# Shaping a nanobody interface on Clostridium FeoA

An arginine projects from a leucine-rich helix of the Clostridium ferrous iron transporter FeoA-like domain-containing protein, placing a positive charge amid hydrophobic side chains. This protein was the target for a 126-residue nanobody. All structures and binding outcomes described here were computed, and none was measured in an assay.

Target sequence: MTIYNMKVGQTGTVRDIIGDPRLAKRLKALGCVKGTQVKIKLVAPLGDPILISFRGFDLAIRKNDAKNIYLNV

Starting nanobody: QVQLVESGGGLVQAGGSLRLSCAASGRTFSIDAVGWFRQAPGKEREIVGAIIWSTGYTYYADSVRGRVTISRDYAQNTVYLQMNSLKPEDTAVYYCAADEYGMILSKGADKHADYWGQGTQVTVSS

Modelled complex:
């Protein structure tokens, strides 16, 4: 299940991040790695951006990036 | 590389309005989001609000919600911060910042943005 397919309030743990390696590197720098718990806090109109929370950070990510982040729910 | 230059700061009376500009140059096509931050003396730098470059979606911190508007001029590669009903507590150096992937909206965001401007001073007198 990707972040894009999740609803506000759902949580999961990071399984895999695919696509642009620069996104994966930025998430790793913030401590968002395989096994990190992530919560969906807000989905903007048209599904873009999506606000996620992990390790005390709130991060606004784009719809296309949300489709590349896989969680275990 | 991306360069960001803030302008439009100055001295304004309480209750007044001010528009700040953040002009971007260089490899601007890589920017995903632009945020406005401020730092008052003796305080940590804090987010004021942000705009997603391609969609125009805006976010505002609770402390300024209803008093500020962020907009963009796509042709000029410029983001604006319109501030109304200014208070002495809004006195700070205002910075713009840009992110390529994901915009950090929480406290501590100032440590993780990809590009920063040098800041512009806003002083609100009573």
């Amino acid at each position: 299940m990707t972040i894009y397919n999740m609803k506000v309030g759902q949580t999961g743990t990071v399984r895999d991040i695919i696509g642009d390696p620069r996104l994966a590197k930025r998430l790793k720098a913030l401590g968002c790695v395989k096994g990190t718990q992530v919560k969906i806090k807000l989905v903007a109109p048209l599904g873009d951006p999506i606000l996620i929370s992990f390790r005390g950070f709130d991060l606004a990510i784009r719809k296309n990036d949300a489709k590349n982040i896989y969680l275990n729910v | 590389q991306v360069q960001l230059v803030e302008s439009g700061g100055g001295l304004v009376q309480a209750g007044g309005s001010l528009r700040l500009s953040c002009a971007a140059s260089g490899r601007t096509f890589s920017i995903d989001a632009v945020g406005w931050f401020r730092q008052a003396p003796g305080k940590e730098r804090e987010i004021v609000g942000a705009i997603i470059w391609s969609t125009g979606y805006t976010y505002y911190a609770d402390s300024v919600r209803g008093r500020v508007t962020i907009s963009r001029d796509y042709a000029q590669n410029t983001v604006y911060l319109q501030m109304n009903s200014l208070k002495p507590e809004d006195t700070a150096v205002y910075y713009c910042a840009a992110d390529e992937y994901g915009m950090i909206l929480s406290k501590g965001a100032d440590k993780h943005a990809d590009y920063w401007g040098q800041g512009t001073q806003v002083t609100v007198s009573s």

Residues are numbered sequentially along each chain, without an antibody numbering scheme. At the start, the nanobody's CDR3 loop reached from the helix bearing target R22, R26 and L30 to the strand running from target F57 to I61. CDR1 and CDR2 met target loops at A44, P49 and R62. Every replacement was made in the nanobody and judged against the template, meaning the best design so far.

## Trial 1: G102S, I104L, L105M and D114N

These four CDR3 replacements lowered predicted affinity. In the template, G102 and D114 held target R26 by a backbone hydrogen bond and a salt bridge, while I104 and L105 covered target L30, L51 and A60. The variant had no reliable pose, and no single replacement could be blamed.

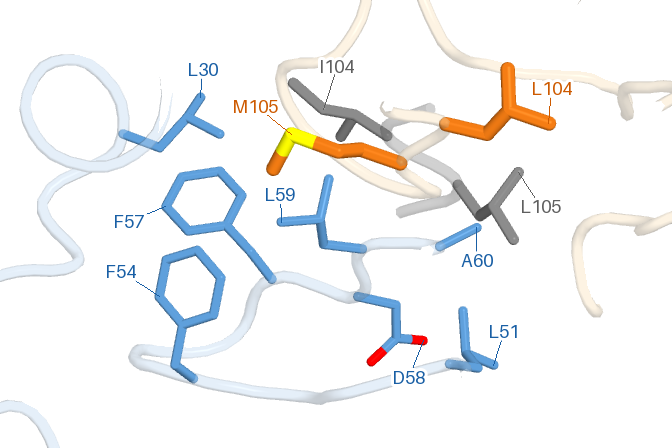
L105M and I104L near target L30, L51 and A60, with old side chains in gray, new ones in orange and target residues in blue. Each close-up shows one of several predicted models, with close polar atoms joined by dashes; only those that persist from model to model count as bonds in the text.

## Trial 2: G102V and I104L

With G102V and I104L, predicted affinity was about the same. V102 kept the backbone bond to target R26 and added packing against R26, L59 and I61, while L104 reached target F57 and L59 as well as L30. The extra contacts brought no evident benefit, and the template stayed.

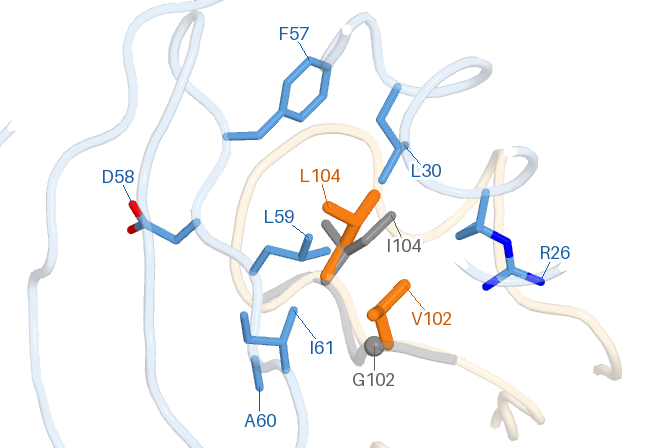
G102V and I104L beside target R26, L30, F57, L59 and I61.

## Trial 3: D32N and Y57P

Pairing D32N in CDR1 with Y57P in CDR2 had a negative predicted effect. Asparagine could not reproduce the salt bridge to target R62, and proline removed the aromatic ring that had rested on target A44 and P49. Either loss may have mattered, but no dependable pose emerged.

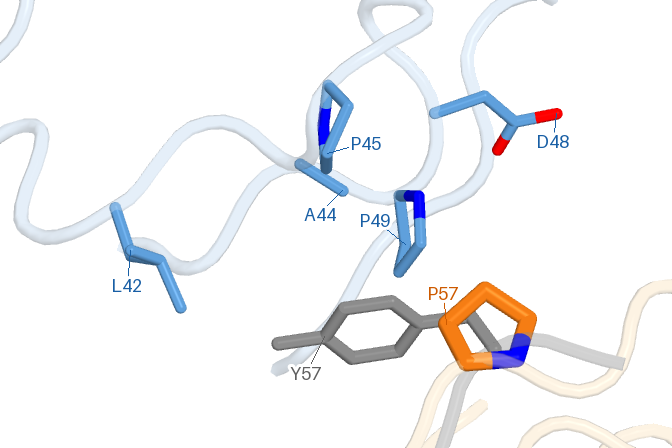
Y57P near target A44 and P49.

## Trial 4: S54G

S54G left the ranking essentially unchanged and was not adopted. The CDR2 serine had hydrogen-bonded to target R62, whereas glycine made no lasting contact, suggesting that the bond contributed little.

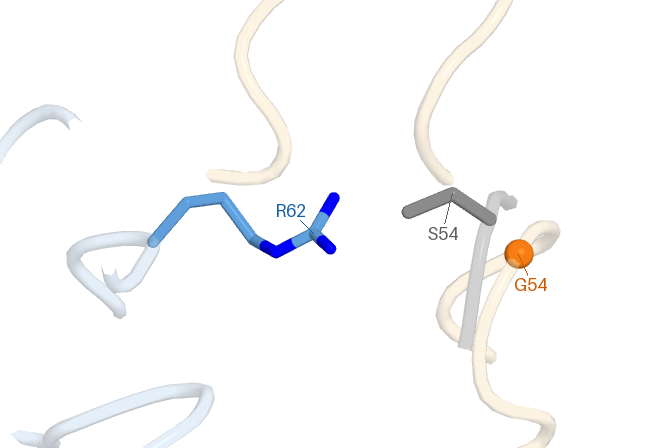
S54G beside target R62.

## Trial 5: S54H

The predicted effect of S54H was neutral. Histidine also gave up the bond to target R62. Elsewhere, nanobody Y57 and M103 gained packing on target P45 and L23, while L105 lost it on target L51 and A60. The starting design remained the template.

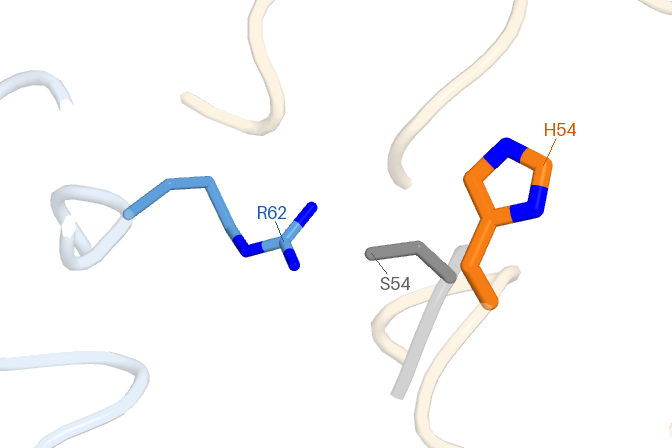
S54H beside target R62.

## Trial 6: Y57I

The Y57I variant ranked lower. Tyrosine had lain against target A44 and P49, and with isoleucine the complex could not be placed confidently. Flat aromatic rings pack well on proline, which may explain why a branched hydrophobic side chain did not suffice.

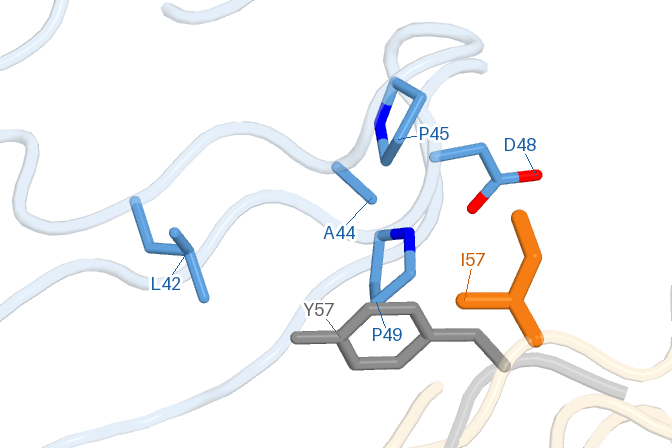
Y57I near target A44 and P49.

## Trial 7: D32Y and Y101W

Predicted affinity was far higher with D32Y and Y101W, which entered the template as the pose shifted. Y32 traded the salt bridge with target R62 for packing on D48, I61 and R62, plus hydrogen bonds to D48 and the backbone of I61 and R62. In CDR3, Y101 had hydrogen-bonded to target D20, R22 and R26; W101 instead lay against L23, R26, L27, L30 and L59.

Nanobody S54 lost its bond to target R62, and D99 its salt bridge to target R26. Burying aromatic surface probably outweighed these polar losses, although the two replacements could not be credited separately.

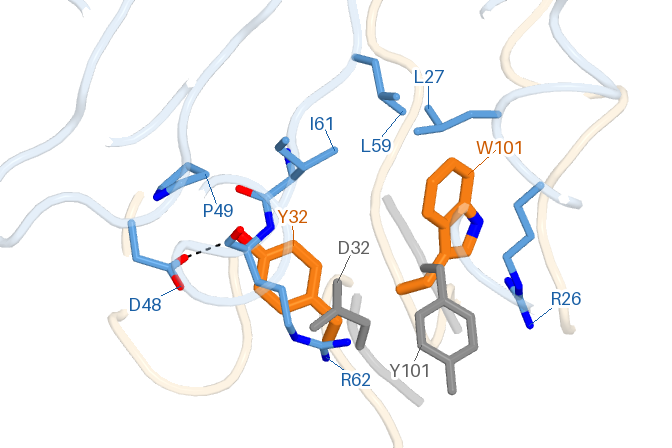
Y101W and D32Y among target R26, L27, D48, L59, I61 and R62.

## Trial 8: Y57L, W101S, G102I and L105H

This set was expected to reduce affinity greatly. It removed the ring of Y57 from target L42, A44 and P49 and that of W101 from the helix leucines. It also enlarged G102 and put polar histidine where L105 had met target L51. Lost hydrophobic packing was a plausible cause, though no trustworthy pose was available to confirm it.

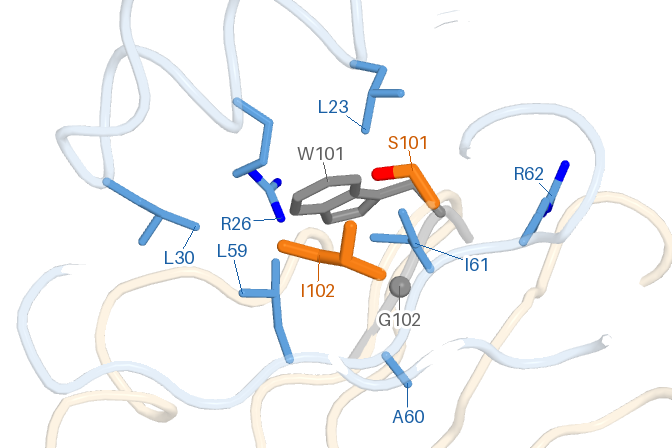
W101S and G102I near target L23, R26, L30 and L59.

## Trial 9: G102Y

G102Y alone ranked far higher and was carried forward. Glycine had only grazed target L59 and A60, but tyrosine spanned helix and strand, contacting L23, R26, L30, L59 and I61. Nanobody W101 gave up target L27, L30 and L59 and gained D20 and R22, while D99 recovered its salt bridge to target R26.

The two rings apparently divided the surface between them. Valine at position 102 had brought no gain in trial 2, perhaps because it was too small, although its neighbors then differed.

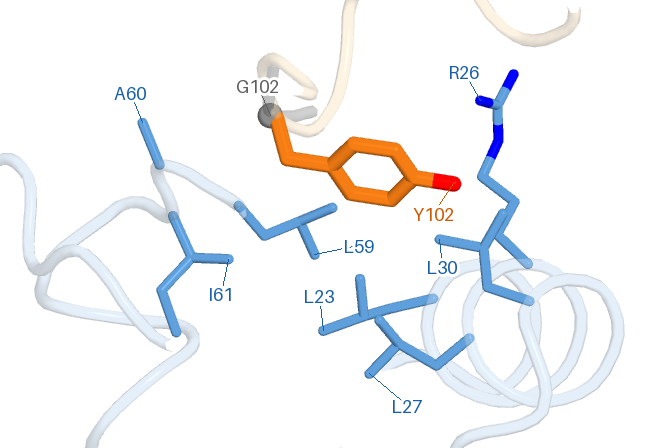
G102Y among target L23, R26, L30, L59 and I61.

## Trial 10: L105K and K107L

The predicted effect of L105K with K107L was negative. K105 preserved the packing on target L51 and the backbone bond to D58, and position 107 still only brushed target F57. Nanobody Y102 lost target I61 but gained a hydrogen bond to R26. A charge beside target L51 may have been costly, but the contacts did not settle the cause.

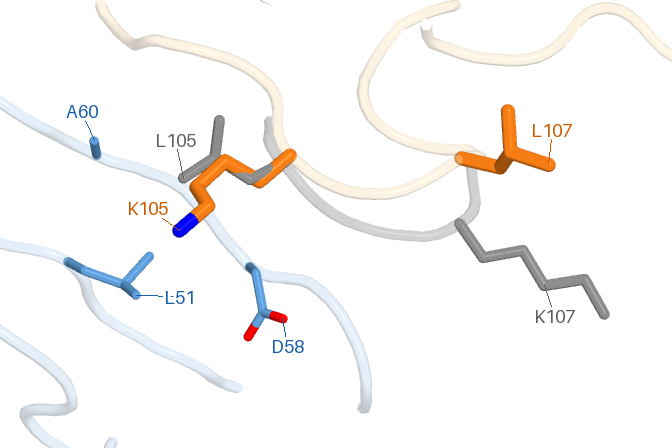
L105K and K107L near target L51, D58 and A60.

## Trial 11: W101M

W101M made predicted affinity far lower. Methionine still touched target R22, L23 and R26 but no longer reached D20. The size of the drop suggested that the broad indole ring, well suited to stacking against arginines, offered something a flexible chain could not.

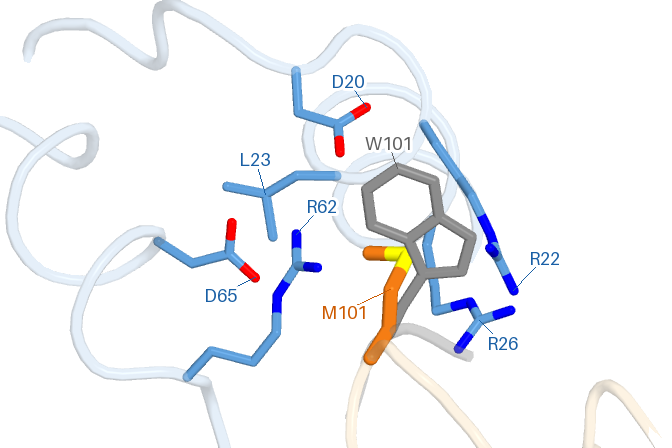
W101M beside target D20, R22, L23 and R26.

## Trial 12: G108D

G108D was expected to enhance affinity and joined the template. The CDR3 glycine had made no persistent contact, and aspartate only skimmed target F57, while nanobody K107 gained packing on target G56. The benefit may have come indirectly, through the shape of the loop.

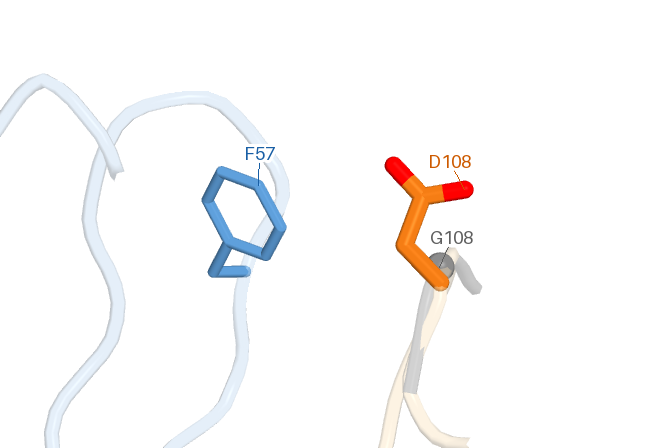
G108D near target F57.

## Trial 13: Y57S, Y102H, D108E and D114I

Together these replacements ranked far lower. Serine removed the ring over target P49, and the smaller, more polar histidine replaced Y102 among the target's leucines. Position 108 was lengthened, and isoleucine abolished the D114 salt bridge to target R26. Without a credible pose, their effects remained unresolved.

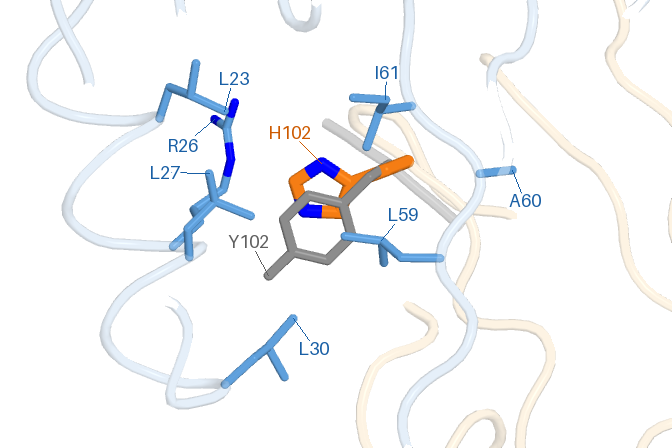
Y102H near target L23, L27, L30, L59 and I61.

## Trial 14: H112R

Predicted affinity was lower for H112R. Both side chains at this CDR3 position rested on target L30, but nanobody I104 lost contact with target F57. The longer, charged arginine may have disturbed packing along this hydrophobic edge.

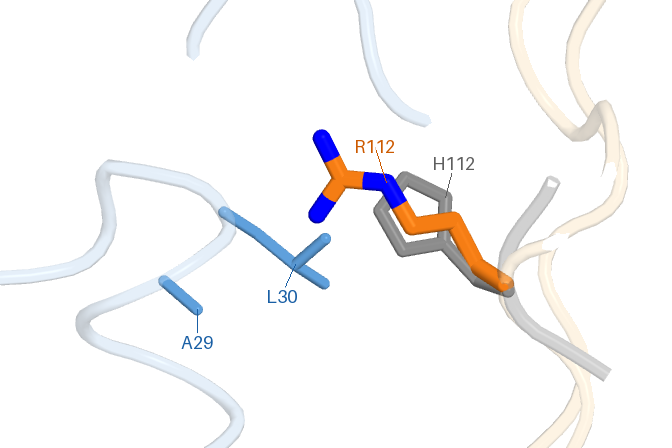
H112R beside target A29 and L30.

## Trial 15: I104K

I104K had a strongly negative predicted effect. Isoleucine had contacted target L30, F57 and L59, and lysine kept only the latter two. Nanobody K107 also lost target G56. The likely penalty was a charged group placed among nonpolar side chains.

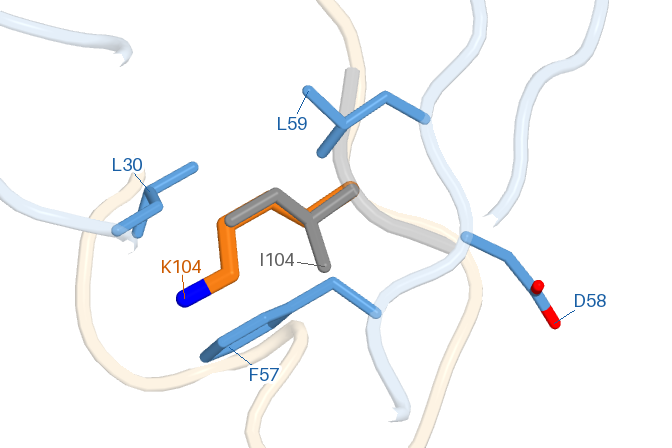
I104K among target L30, F57 and L59.

## Trial 16: A33G, S54N, M103V and I104V

This combination ranked higher and became the template. Positions 33 and 54 made no stable target contact before or after, and V103 retained the backbone bond to target A60. Nanobody T55 and Y102 gained hydrogen bonds to the backbone of target D48 and R26, respectively, but no one replacement could be credited.

V104 touched only target L59, giving up L30 and F57. This suggested that lysine's charge, more than its lost contact, had been the problem in trial 15.

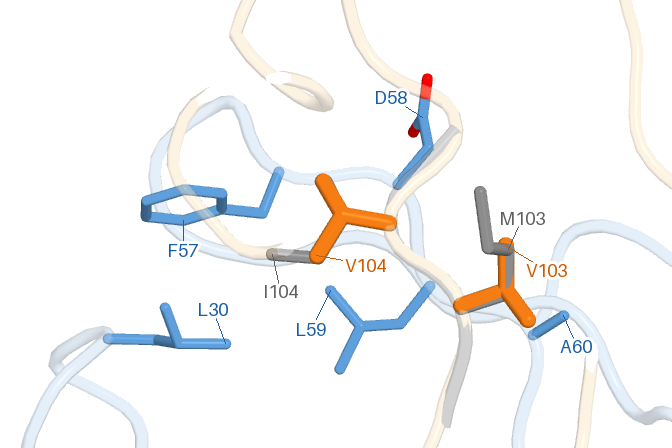
I104V and M103V near target L30, F57, L59 and A60.

## Trial 17: Y32H, I52L, Y57L and D114N

With these four replacements, predicted affinity was far lower. They altered the Y32 network with target D48, I61 and R62, the packing of I52 and Y57 on target P49, and the D114 salt bridge to target R26. No convincing pose remained to apportion the loss, and the template was retained.

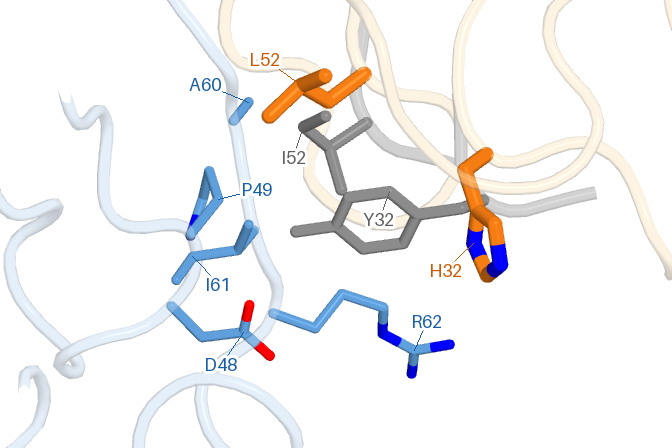
Y32H and I52L near target D48, P49, I61 and R62.

## What the target asks of a binder

The best design came from trial 16 and carried D32Y, A33G, S54N, Y101W, G102Y, M103V, I104V and G108D. It ranked far higher than the starting nanobody, with a confidently predicted interface.

Final nanobody: QVQLVESGGGLVQAGGSLRLSCAASGRTFSIYGVGWFRQAPGKEREIVGAIIWNTGYTYYADSVRGRVTISRDYAQNTVYLQMNSLKPEDTAVYYCAADEWYVVLSKDADKHADYWGQGTQVTVSS

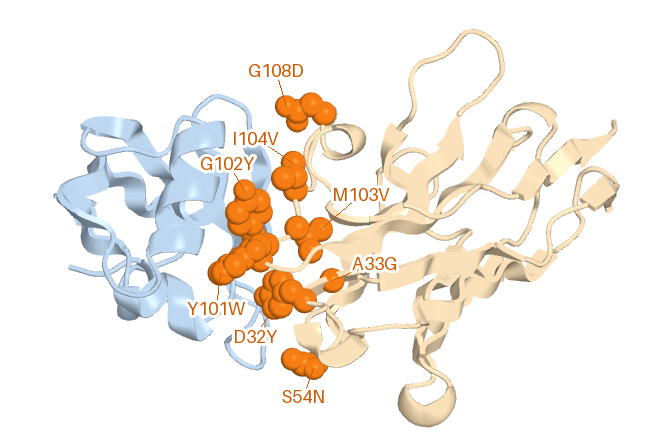
The final complex, with the target in pale blue, the nanobody in pale orange and side chains that differ from the start as orange spheres.

The predictions favored aromatic side chains at the center of the interface. Nanobody Y102 covered the hydrophobic surface between the target's helix and strand, and W101 lay against target R22, L23 and R26. Y57 rested on target P49, while Y32, introduced alongside W101, combined packing with hydrogen bonds at target D48, I61 and R62.

Around these rings, the favored designs kept backbone bonds from nanobody positions 103 and 105 to target A60 and D58, nonpolar side chains at 104 and 105, histidine at 112 and aspartate at 108. D114 retained its salt bridge to target R26, though its value was never tested alone. Position 54 tolerated varied side chains.

The predictions argued against removing the rings at nanobody positions 57 and 101, and against positive charges at 104, 112 and possibly 105, which faced the target's hydrophobic residues.